# Antibody side chains against an ArsR-family regulator

A phenylalanine on a helix, with lysines close by in the sequence, marks this binding site on an ArsR-family transcriptional regulator from Thermodesulfobacteriota. The binder is an antibody Fv. All structures and binding changes described here are computed predictions, and none has been measured.

Target sequence: MDKFLKQTKALADGNRLRIIAALLRQPELCVCQITELLGLSTATVSRHISVIQNAGLVTSRKDSRWVYYRLADDFPGRLRQWLEEELMYSREMEKDKLTLKFILSMSVEELCSKRGR

Starting antibody: VH: QVQLVQSGAEVKKPGASVKVSCKASGYTSTRAAINWMRQAPGQGLEWMGWIIVLVGRATYADKFQGRVTFTLDTSISTAYMELSRLRSDDTAVYYCARVEFPRPEDVYWGQGTLVTVSS VL: DVVMTQSPLSLPVTLGQPASISCRSSQSYLSSLIDLVVHWYLQKPGQSPQLLIYLDSDRASGVPDRFSGSGSGTDFTLKISRVEAEDVGVYYCMQNFLNPPTFGQGTKLEIK

Backbone model:
Amino acid sequence: MDKFLKQTKALADGNRLRIIAALLRQPELCVCQITELLGLSTATVSRHISVIQNAGLVTSRKDSRWVYYRLADDFPGRLRQWLEEELMYSREMEKDKLTLKFILSMSVEELCSKRGR
Amino acid sequence: QVQLVQSGAEVKKPGASVKVSCKASGYTSTRAAINWMRQAPGQGLEWMGWIIVLVGRATYADKFQGRVTFTLDTSISTAYMELSRLRSDDTAVYYCARVEFPRPEDVYWGQGTLVTVSS
Amino acid sequence: DVVMTQSPLSLPVTLGQPASISCRSSQSYLSSLIDLVVHWYLQKPGQSPQLLIYLDSDRASGVPDRFSGSGSGTDFTLKISRVEAEDVGVYYCMQNFLNPPTFGQGTKLEIK
């Protein structure tokens, strides 16, 4: 009950669903790539990521200067399948696909250095 | 509300170069890519490449690699496309198009620039 | 490169009648989560292209609801429920999900 409640609460936000959808499409994203996708402040994005991470849905690694996030290896399989089915048809997620393609055409160094992140 | 105004028509001889400008007016953001397309007479649209405004990095379609250069002058909100070693089959109308994110529906086209290559 | 193949290339239509334009991509997709989608442009005589439909089915601002789009797999369709004189021009489908972005050959719509 407690773990499931944390997971469902973590997913009850449009921006957190956008983060999850992006990580369903890409194995890993840097925090500044997620920030650019959402168009929010770094602090706000970090709070959203913390909620998802505290629910056990994402994990992180640090590589030199940058922090990268991925879906947790133990992400619940039935939950993942449900999200894949529901997010495939969302208009906002289709717009995010194009925005993410634009973001990924820049290196992490190019993007994050220009934004001062 | 963004408007793109391109430079005027040009007539060039084979082997010359042409530089087309694309000036933006109105509100603009760094979350944009400037695409360049061309359209030969009676033909369809062909993508030549793009330049990412934030970082100034260009990507060129393979067909134009080595002959085309995209640049930006952000101080006057202007993008440039220069095509070198012109051939008669480069005769076309050249378009710039600005795509702004996160709204892919926010696409703005210049009026087009006719480049005629004749001997 | 993804090839976008339009049919028909020439479409004469009687005023007030429906019209349908087909666009087929040479590739259906990228991953289990991403289907290819297309955008539709109209180039009226003497004008720059203008966006009609984006993401298969969403109408651009100011586009009348007689225009509709759909897509599945490699097959995409633009429909005009009742053709009006202002609809004359060349229609292009375009994909920009795979590099390079690619356009269909165009479909010239004329009133017969």

Antibody residues carry H: for the heavy chain or L: for the light, numbered sequentially along each chain, while target residues have no prefix. Each mutant is made from and compared with the template, the best design so far, which changes only when a mutant improves on it.

## Mutant 1

Problem: For predicted binding, is leucine in place of H:Phe101 an upgrade or a downgrade?

Solution: Neither; a sideways move. In CDR-H3, the ring rests against Thr99 and Phe102, whereas leucine reaches only Phe102. A smaller hydrophobic side chain apparently suffices.

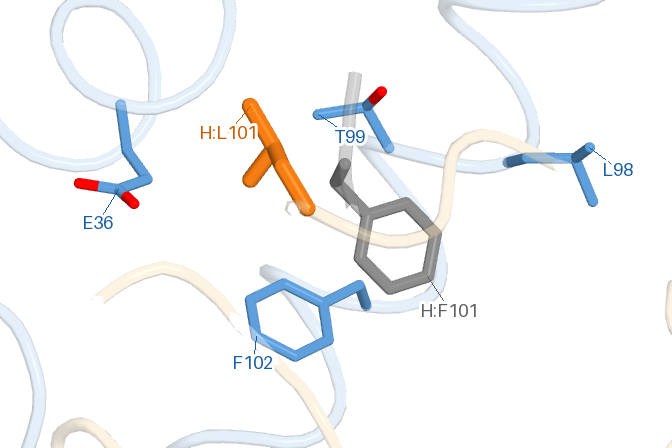
Leucine (orange) in place of H:Phe101 (gray), with target residues Glu36, Leu98, Thr99 and Phe102 in blue. In every panel, a dashed line is a polar contact in that particular model; the text follows the consensus of the predictions, so the two can differ.

## Mutant 2

Problem: Is modelled binding better with threonine in place of H:Arg57 and phenylalanine in place of L:Ile34, or not?

Solution: Not better; about unchanged. In CDR-H2, arginine forms a salt bridge with Glu110 and a hydrogen bond to the Ser105 backbone. Threonine instead hydrogen-bonds to Glu110, which may compensate. In CDR-L1, phenylalanine lies against Arg25 and Lys97, as isoleucine does.

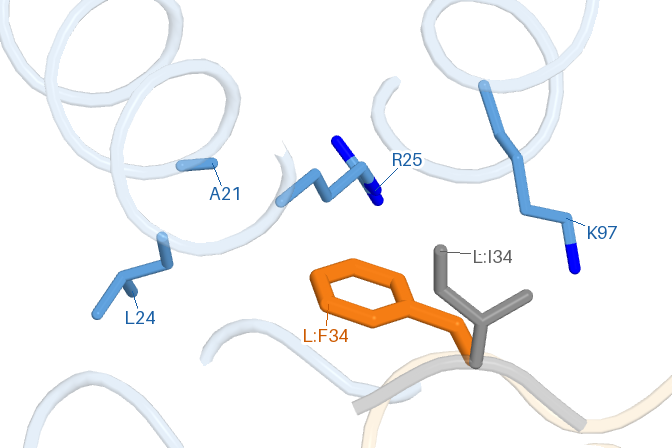
Phenylalanine in place of L:Ile34, with the target's Leu24, Arg25 and Lys97.

## Mutant 3

Problem: Does the antibody gain or lose predicted affinity with arginine in place of H:Ile52 and glycine in place of L:Asp58?

Solution: It loses a great deal. The CDR-H2 isoleucine nestles against Phe102, Ser105 and Met106, and the CDR-L2 aspartate pairs with Arg91. The mutant cannot be placed reliably, but a charge on a greasy patch and a missing salt bridge are both plausible causes.

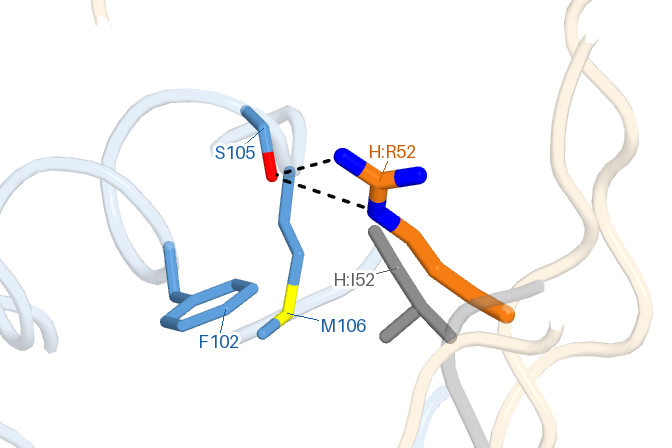
Arginine in place of H:Ile52, with the target's Phe102, Ser105 and Met106.

## Mutant 4

Problem: Is arginine in place of H:Val55 an upgrade or a downgrade for computed binding?

Solution: A large downgrade. This CDR-H2 valine sits against Met106 and Glu110. Although arginine could in principle pair with the glutamate, no dependable bound structure emerges. The spot may need a compact, nonpolar side chain.

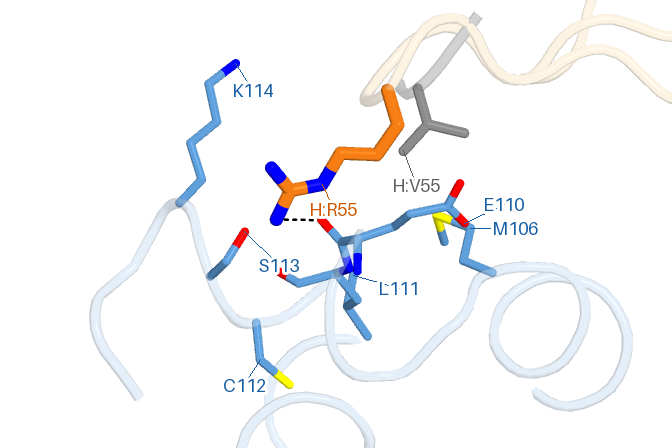
Arginine in place of H:Val55, with target residues including Met106, Glu110 and Lys114.

## Mutant 5

Problem: With leucine in place of H:Trp50 and glutamine in place of L:Leu98, is binding expected to improve?

Solution: No, it stays about level. The CDR-H2 tryptophan only grazes Ser105, and its replacement makes no lasting contact. In CDR-L3, old and new residues alike brush Lys101. These marginal contacts seem to matter little in this template, and L:Leu33 also leaves Leu24 without evident cost.

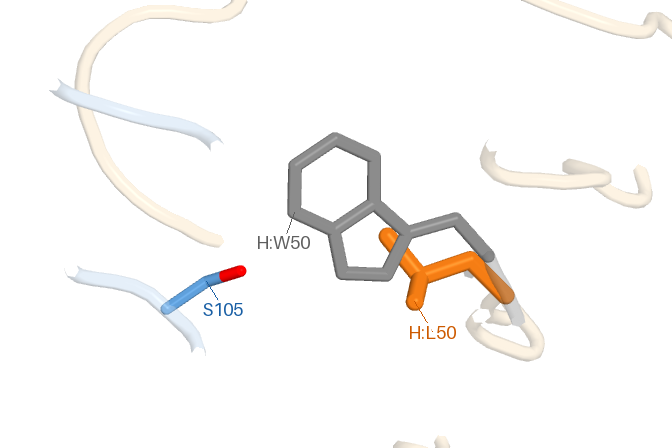
Leucine in place of H:Trp50, with the target's Ser105.

## Mutant 6

Problem: Is predicted affinity gained or lost with asparagine in place of H:Arg57 and glutamate in place of L:Asn99?

Solution: It is lost. In the template, the arginine pairs with Glu110 and the CDR-L3 asparagine hydrogen-bonds to Lys101; the mutant's contacts are uncertain. Since mutant 2 tolerates threonine at heavy position 57, the missing salt bridge is probably not the whole explanation.

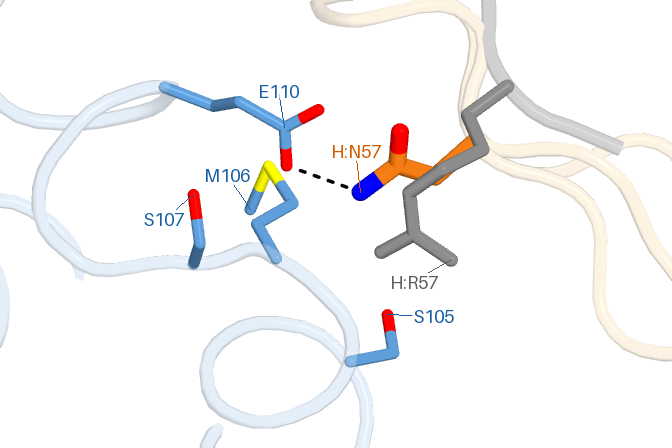
Asparagine in place of H:Arg57, with the target's Ser105, Met106, Ser107 and Glu110.

## Mutant 7

Problem: For modelled binding, is glutamate in place of H:Val99 an upgrade or a downgrade?

Solution: A large upgrade, and this mutant becomes the template. Neither residue at this CDR-H3 position touches the target consistently. Elsewhere, H:Trp50 settles against Ser105 and L:Asp35 against Tyr89, while H:Arg57 loses its bond to Ser105, H:Glu105 its salt bridge with Lys95, and L:Ile34 its contact with Lys97. These shifts do not readily explain the gain, though a negative charge may suit the target's lysine-rich helix.

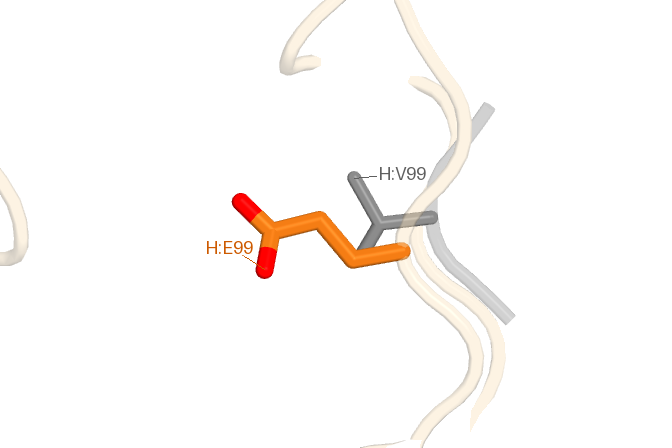
Glutamate in place of H:Val99, with no target residue near enough to be drawn.

## Mutant 8

Problem: Is predicted binding better with aspartate in place of H:Phe101 and tryptophan in place of L:Asn96, or not?

Solution: It is far worse. In this template the phenylalanine covers Leu98, Thr99 and Phe102, and the backbone of the CDR-L3 asparagine bonds to Lys101. Aspartate could disfavor that largely nonpolar surface, or tryptophan could crowd the loop, but the mutant's structure is too uncertain to say.

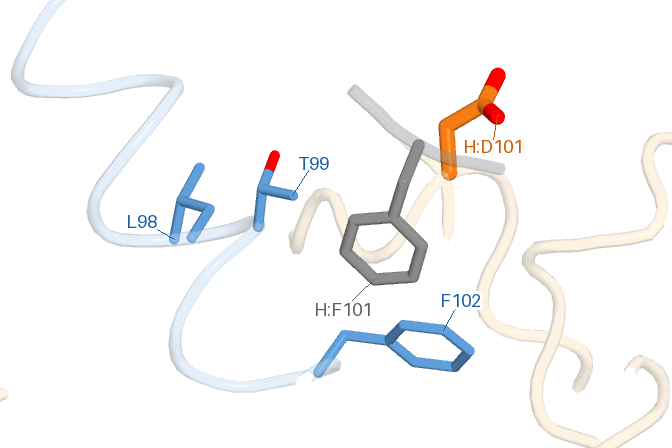
Aspartate in place of H:Phe101, with the target's Leu98, Thr99 and Phe102.

## Mutant 9

Problem: Does the antibody gain or lose computed affinity with glycine in place of both H:Arg31 and L:Pro101?

Solution: It loses heavily. The CDR-H1 arginine, though near the like-charged Arg115, holds Glu36 by a salt bridge and a bond to its backbone. Glycine merely skims Phe102 and Arg115. In CDR-L3, proline's faint contact with Lys101 disappears. Releasing Glu36 is a likely cost, although either glycine could also loosen its loop.

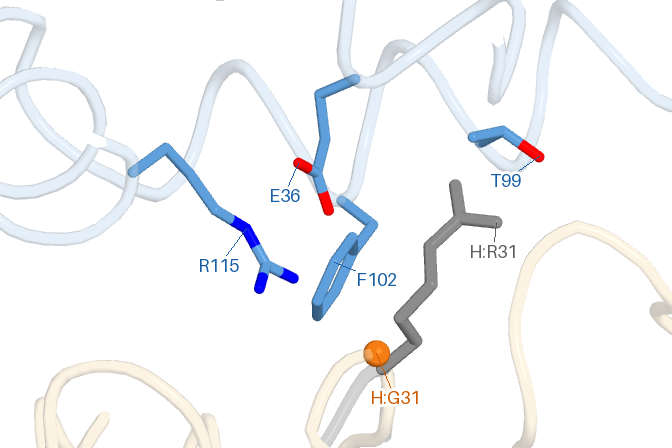
Glycine in place of H:Arg31, with the target's Glu36, Phe102 and Arg115.

## Mutant 10

Problem: Do leucine in place of H:Ala32 and isoleucine in place of H:Leu54 upgrade or downgrade predicted binding?

Solution: They downgrade it sharply. The CDR-H1 residue hardly reaches Phe102 in either form. In CDR-H2, leucine lies along Lys114 and Arg115, but isoleucine keeps only Lys114. The contact changes look modest for such a drop; added bulk in one loop or altered branching in the other may fit poorly.

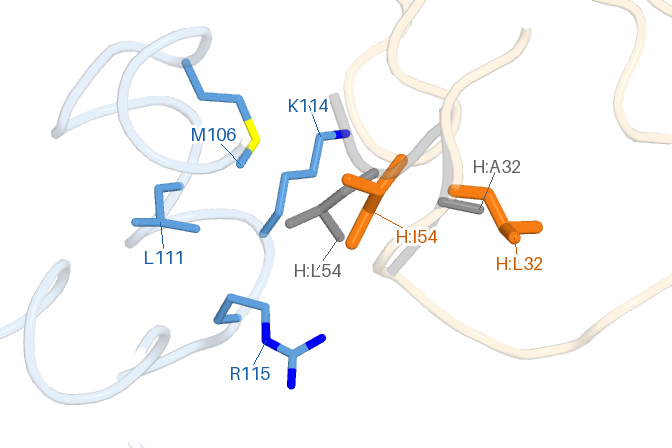
Isoleucine in place of H:Leu54 and leucine in place of H:Ala32, with the target's Met106, Lys114 and Arg115.

## Mutant 11

Problem: Is modelled binding better with glycine in place of L:Asn96?

Solution: No, it is much worse. The backbone hydrogen bond to Lys101 survives, and new ones link the backbone of L:Asp35 to Lys97 and that of L:Phe97 to Lys101. The contacts thus leave the loss unexplained. Perhaps asparagine supports the shape of CDR-L3 in a way flexible glycine cannot.

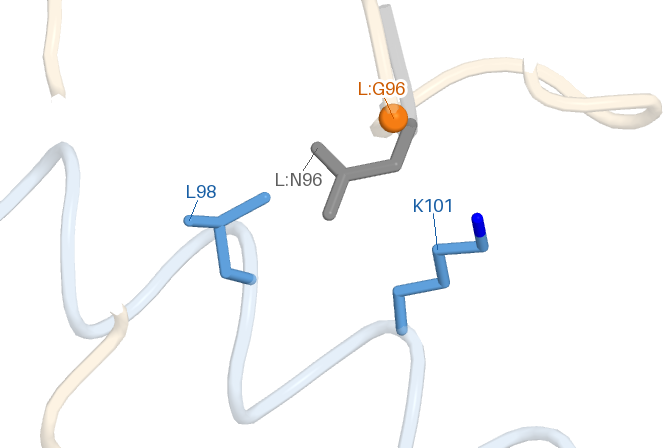
Glycine in place of L:Asn96, with the target's Leu98 and Lys101.

## Mutant 12

Problem: Is affinity expected to rise or fall with leucine in place of H:Pro102 and isoleucine in place of L:Asp58?

Solution: To fall. The CDR-H3 proline lightly touches Lys95 and Thr99, and leucine makes similarly faint contact with Glu36, Leu37, Gly39 and Thr99. Meanwhile H:Arg31 loses its bond to the Glu36 backbone. Isoleucine still leans on Arg91 but cannot form aspartate's salt bridge. Either polar loss could contribute.

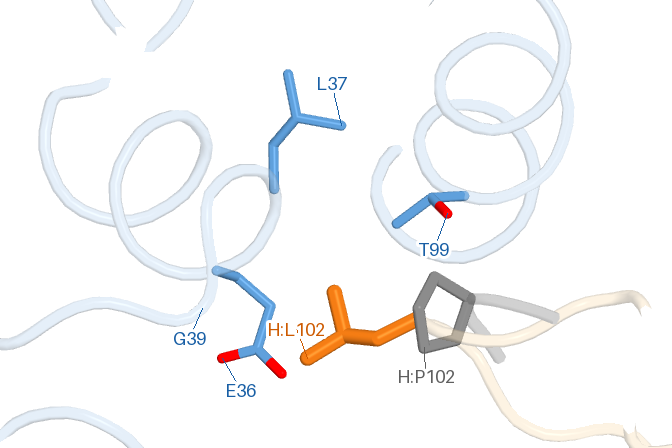
Leucine in place of H:Pro102, with the target's Glu36, Leu37, Gly39 and Thr99.

## Mutant 13

Problem: For predicted binding, is asparagine in place of H:Val55 an upgrade or a downgrade?

Solution: A steep downgrade. Valine fits against Met106 and Glu110, whereas the mutant has no trustworthy placement. Small, neutral asparagine fares badly just as long, charged arginine does, suggesting that valine's nonpolar character or branched shape matters beyond its size.

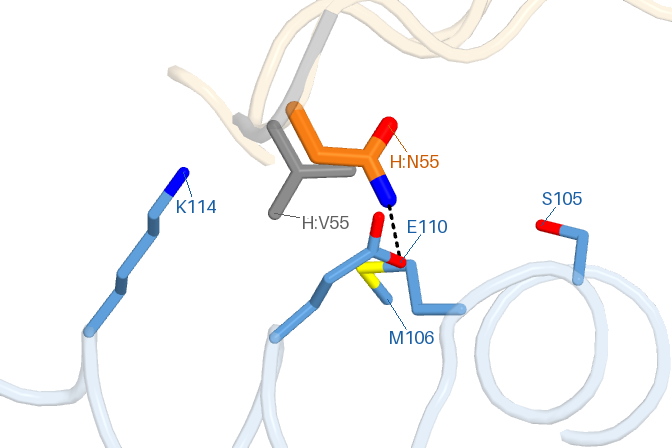
Asparagine in place of H:Val55, with the target's Ser105, Met106, Glu110 and Lys114.

## Mutant 14

Problem: Is computed binding better with tyrosine in place of H:Phe101 and asparagine in place of L:Asp35, or not?

Solution: Better, yes, and both mutations join the template. Tyrosine gives up Leu98 but keeps Thr99 and Phe102, and it hydrogen-bonds to Glu36, presumably through its added hydroxyl. In CDR-L1, contact with Tyr89 gives way to a bond from asparagine's backbone to Lys97. H:Glu99 now also meets Phe102. Neither mutation is tested alone, so the credit cannot be assigned.

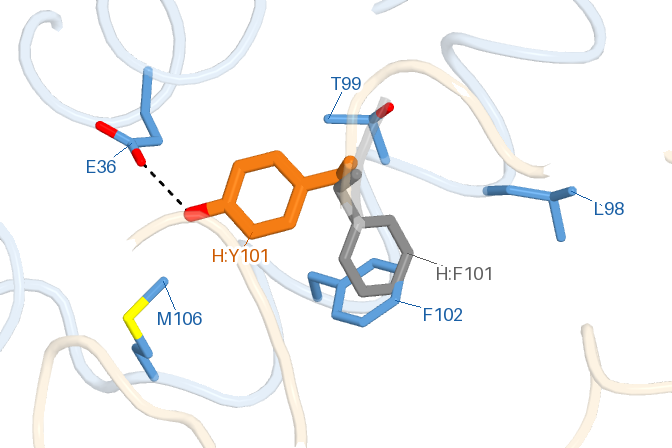
Tyrosine in place of H:Phe101, with target residues including Glu36, Thr99 and Phe102.

## Mutant 15

Problem: Does the antibody gain or lose predicted affinity with tryptophan in place of H:Ala33 and asparagine in place of H:Tyr101?

Solution: It loses a lot. In CDR-H1, tryptophan meets Phe102 as alanine does, but H:Trp50 parts from Lys101 and Phe102, possibly through crowding. Asparagine retains none of tyrosine's hold on Glu36, Thr99 and Phe102. As in mutant 8, a short polar residue seems ill-suited here, though a second mutation again clouds the cause.

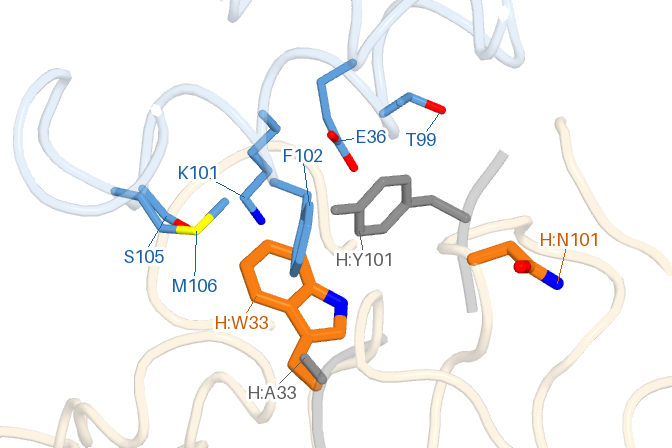
Asparagine in place of H:Tyr101 and tryptophan in place of H:Ala33, with the target's Glu36, Thr99, Lys101 and Phe102.

## Mutant 16

Problem: Are leucine in place of H:Glu99 and tryptophan in place of L:Ser57 an upgrade or a downgrade for modelled binding?

Solution: A downgrade. Leucine preserves glutamate's contact with Phe102 but lacks its charge. In CDR-L2, serine's hydrogen bond to Arg91 is exchanged for packing by tryptophan, and L:Asp58 no longer presses against that arginine. Nonpolar contact appears a poor substitute at one or both positions.

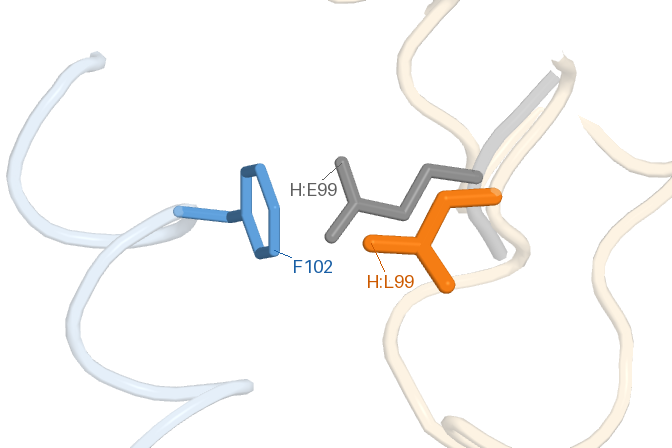
Leucine in place of H:Glu99, with the target's Phe102.

## Mutant 17

Problem: Is predicted binding better with leucine in place of L:Phe97 and phenylalanine in place of L:Pro101, or not?

Solution: Better, yes, and both CDR-L3 mutations are kept. Leucine maintains the contacts with Lys97 and Leu98. The new phenylalanine lies against Lys101, which proline scarcely reaches. That lysine loses its hydrogen bond with L:Asn99 but gains a salt bridge with H:Glu99. A ring for its hydrocarbon stem and an acid for its charged tip may explain the improvement, though the mutations are only tested together.

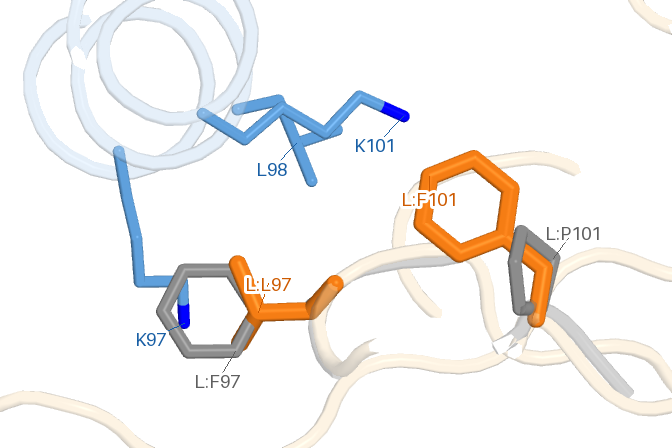
Leucine in place of L:Phe97 and phenylalanine in place of L:Pro101, with the target's Lys97, Leu98 and Lys101.

## The resulting design

Mutant 17 is the best overall and is predicted to bind far better than the start. It carries H:Glu99, H:Tyr101, L:Asn35, L:Leu97 and L:Phe101, and its interface is modelled with confidence.

Final antibody: VH: QVQLVQSGAEVKKPGASVKVSCKASGYTSTRAAINWMRQAPGQGLEWMGWIIVLVGRATYADKFQGRVTFTLDTSISTAYMELSRLRSDDTAVYYCAREEYPRPEDVYWGQGTLVTVSS VL: DVVMTQSPLSLPVTLGQPASISCRSSQSYLSSLINLVVHWYLQKPGQSPQLLIYLDSDRASGVPDRFSGSGSGTDFTLKISRVEAEDVGVYYCMQNLLNPFTFGQGTKLEIK

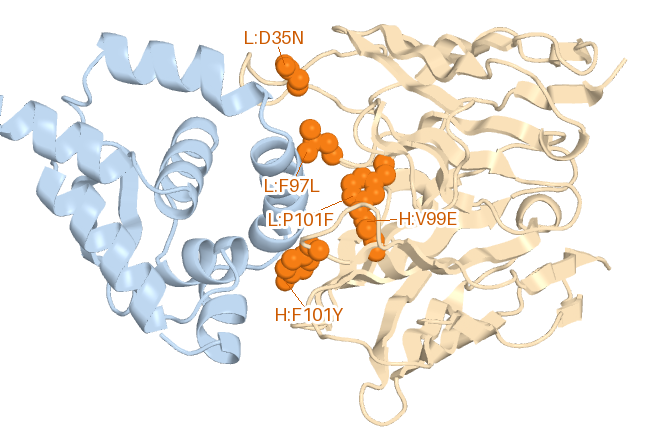
The whole final complex, with the target pale blue, the antibody pale orange and side chains that differ from the start as orange spheres.

## What does this target want from a binder?

The predictions favor nonpolar cover for Phe102 and Met106, supplied by H:Ala33, H:Trp50, H:Ile52, H:Leu54 and H:Val55. Heavy position 101 appears to need a sizeable hydrophobic or aromatic side chain, with tyrosine also bonding to Glu36. On the light chain, L:Leu33, L:Ile34, L:Leu55 and L:Leu97 extend the packing over Leu24, Arg25, Lys97 and Leu98.

Around this core, they favor complementary charges: H:Glu99 for Lys101, H:Arg31 for Glu36 and L:Asp58 for Arg91. Only the glutamate's benefit is isolated by a single mutation. The best design also sets the ring of L:Phe101 against Lys101, while the charge of H:Arg57 seems more negotiable.

The clearest things to avoid, by these predictions, are polar or charged replacements for H:Val55 and glycine in place of L:Asn96. Paired mutations also caution against short polar residues at heavy position 101, a charge in place of H:Ile52, extra bulk at H:Ala32 or H:Ala33, and giving up the salt bridges to Glu36 and Arg91.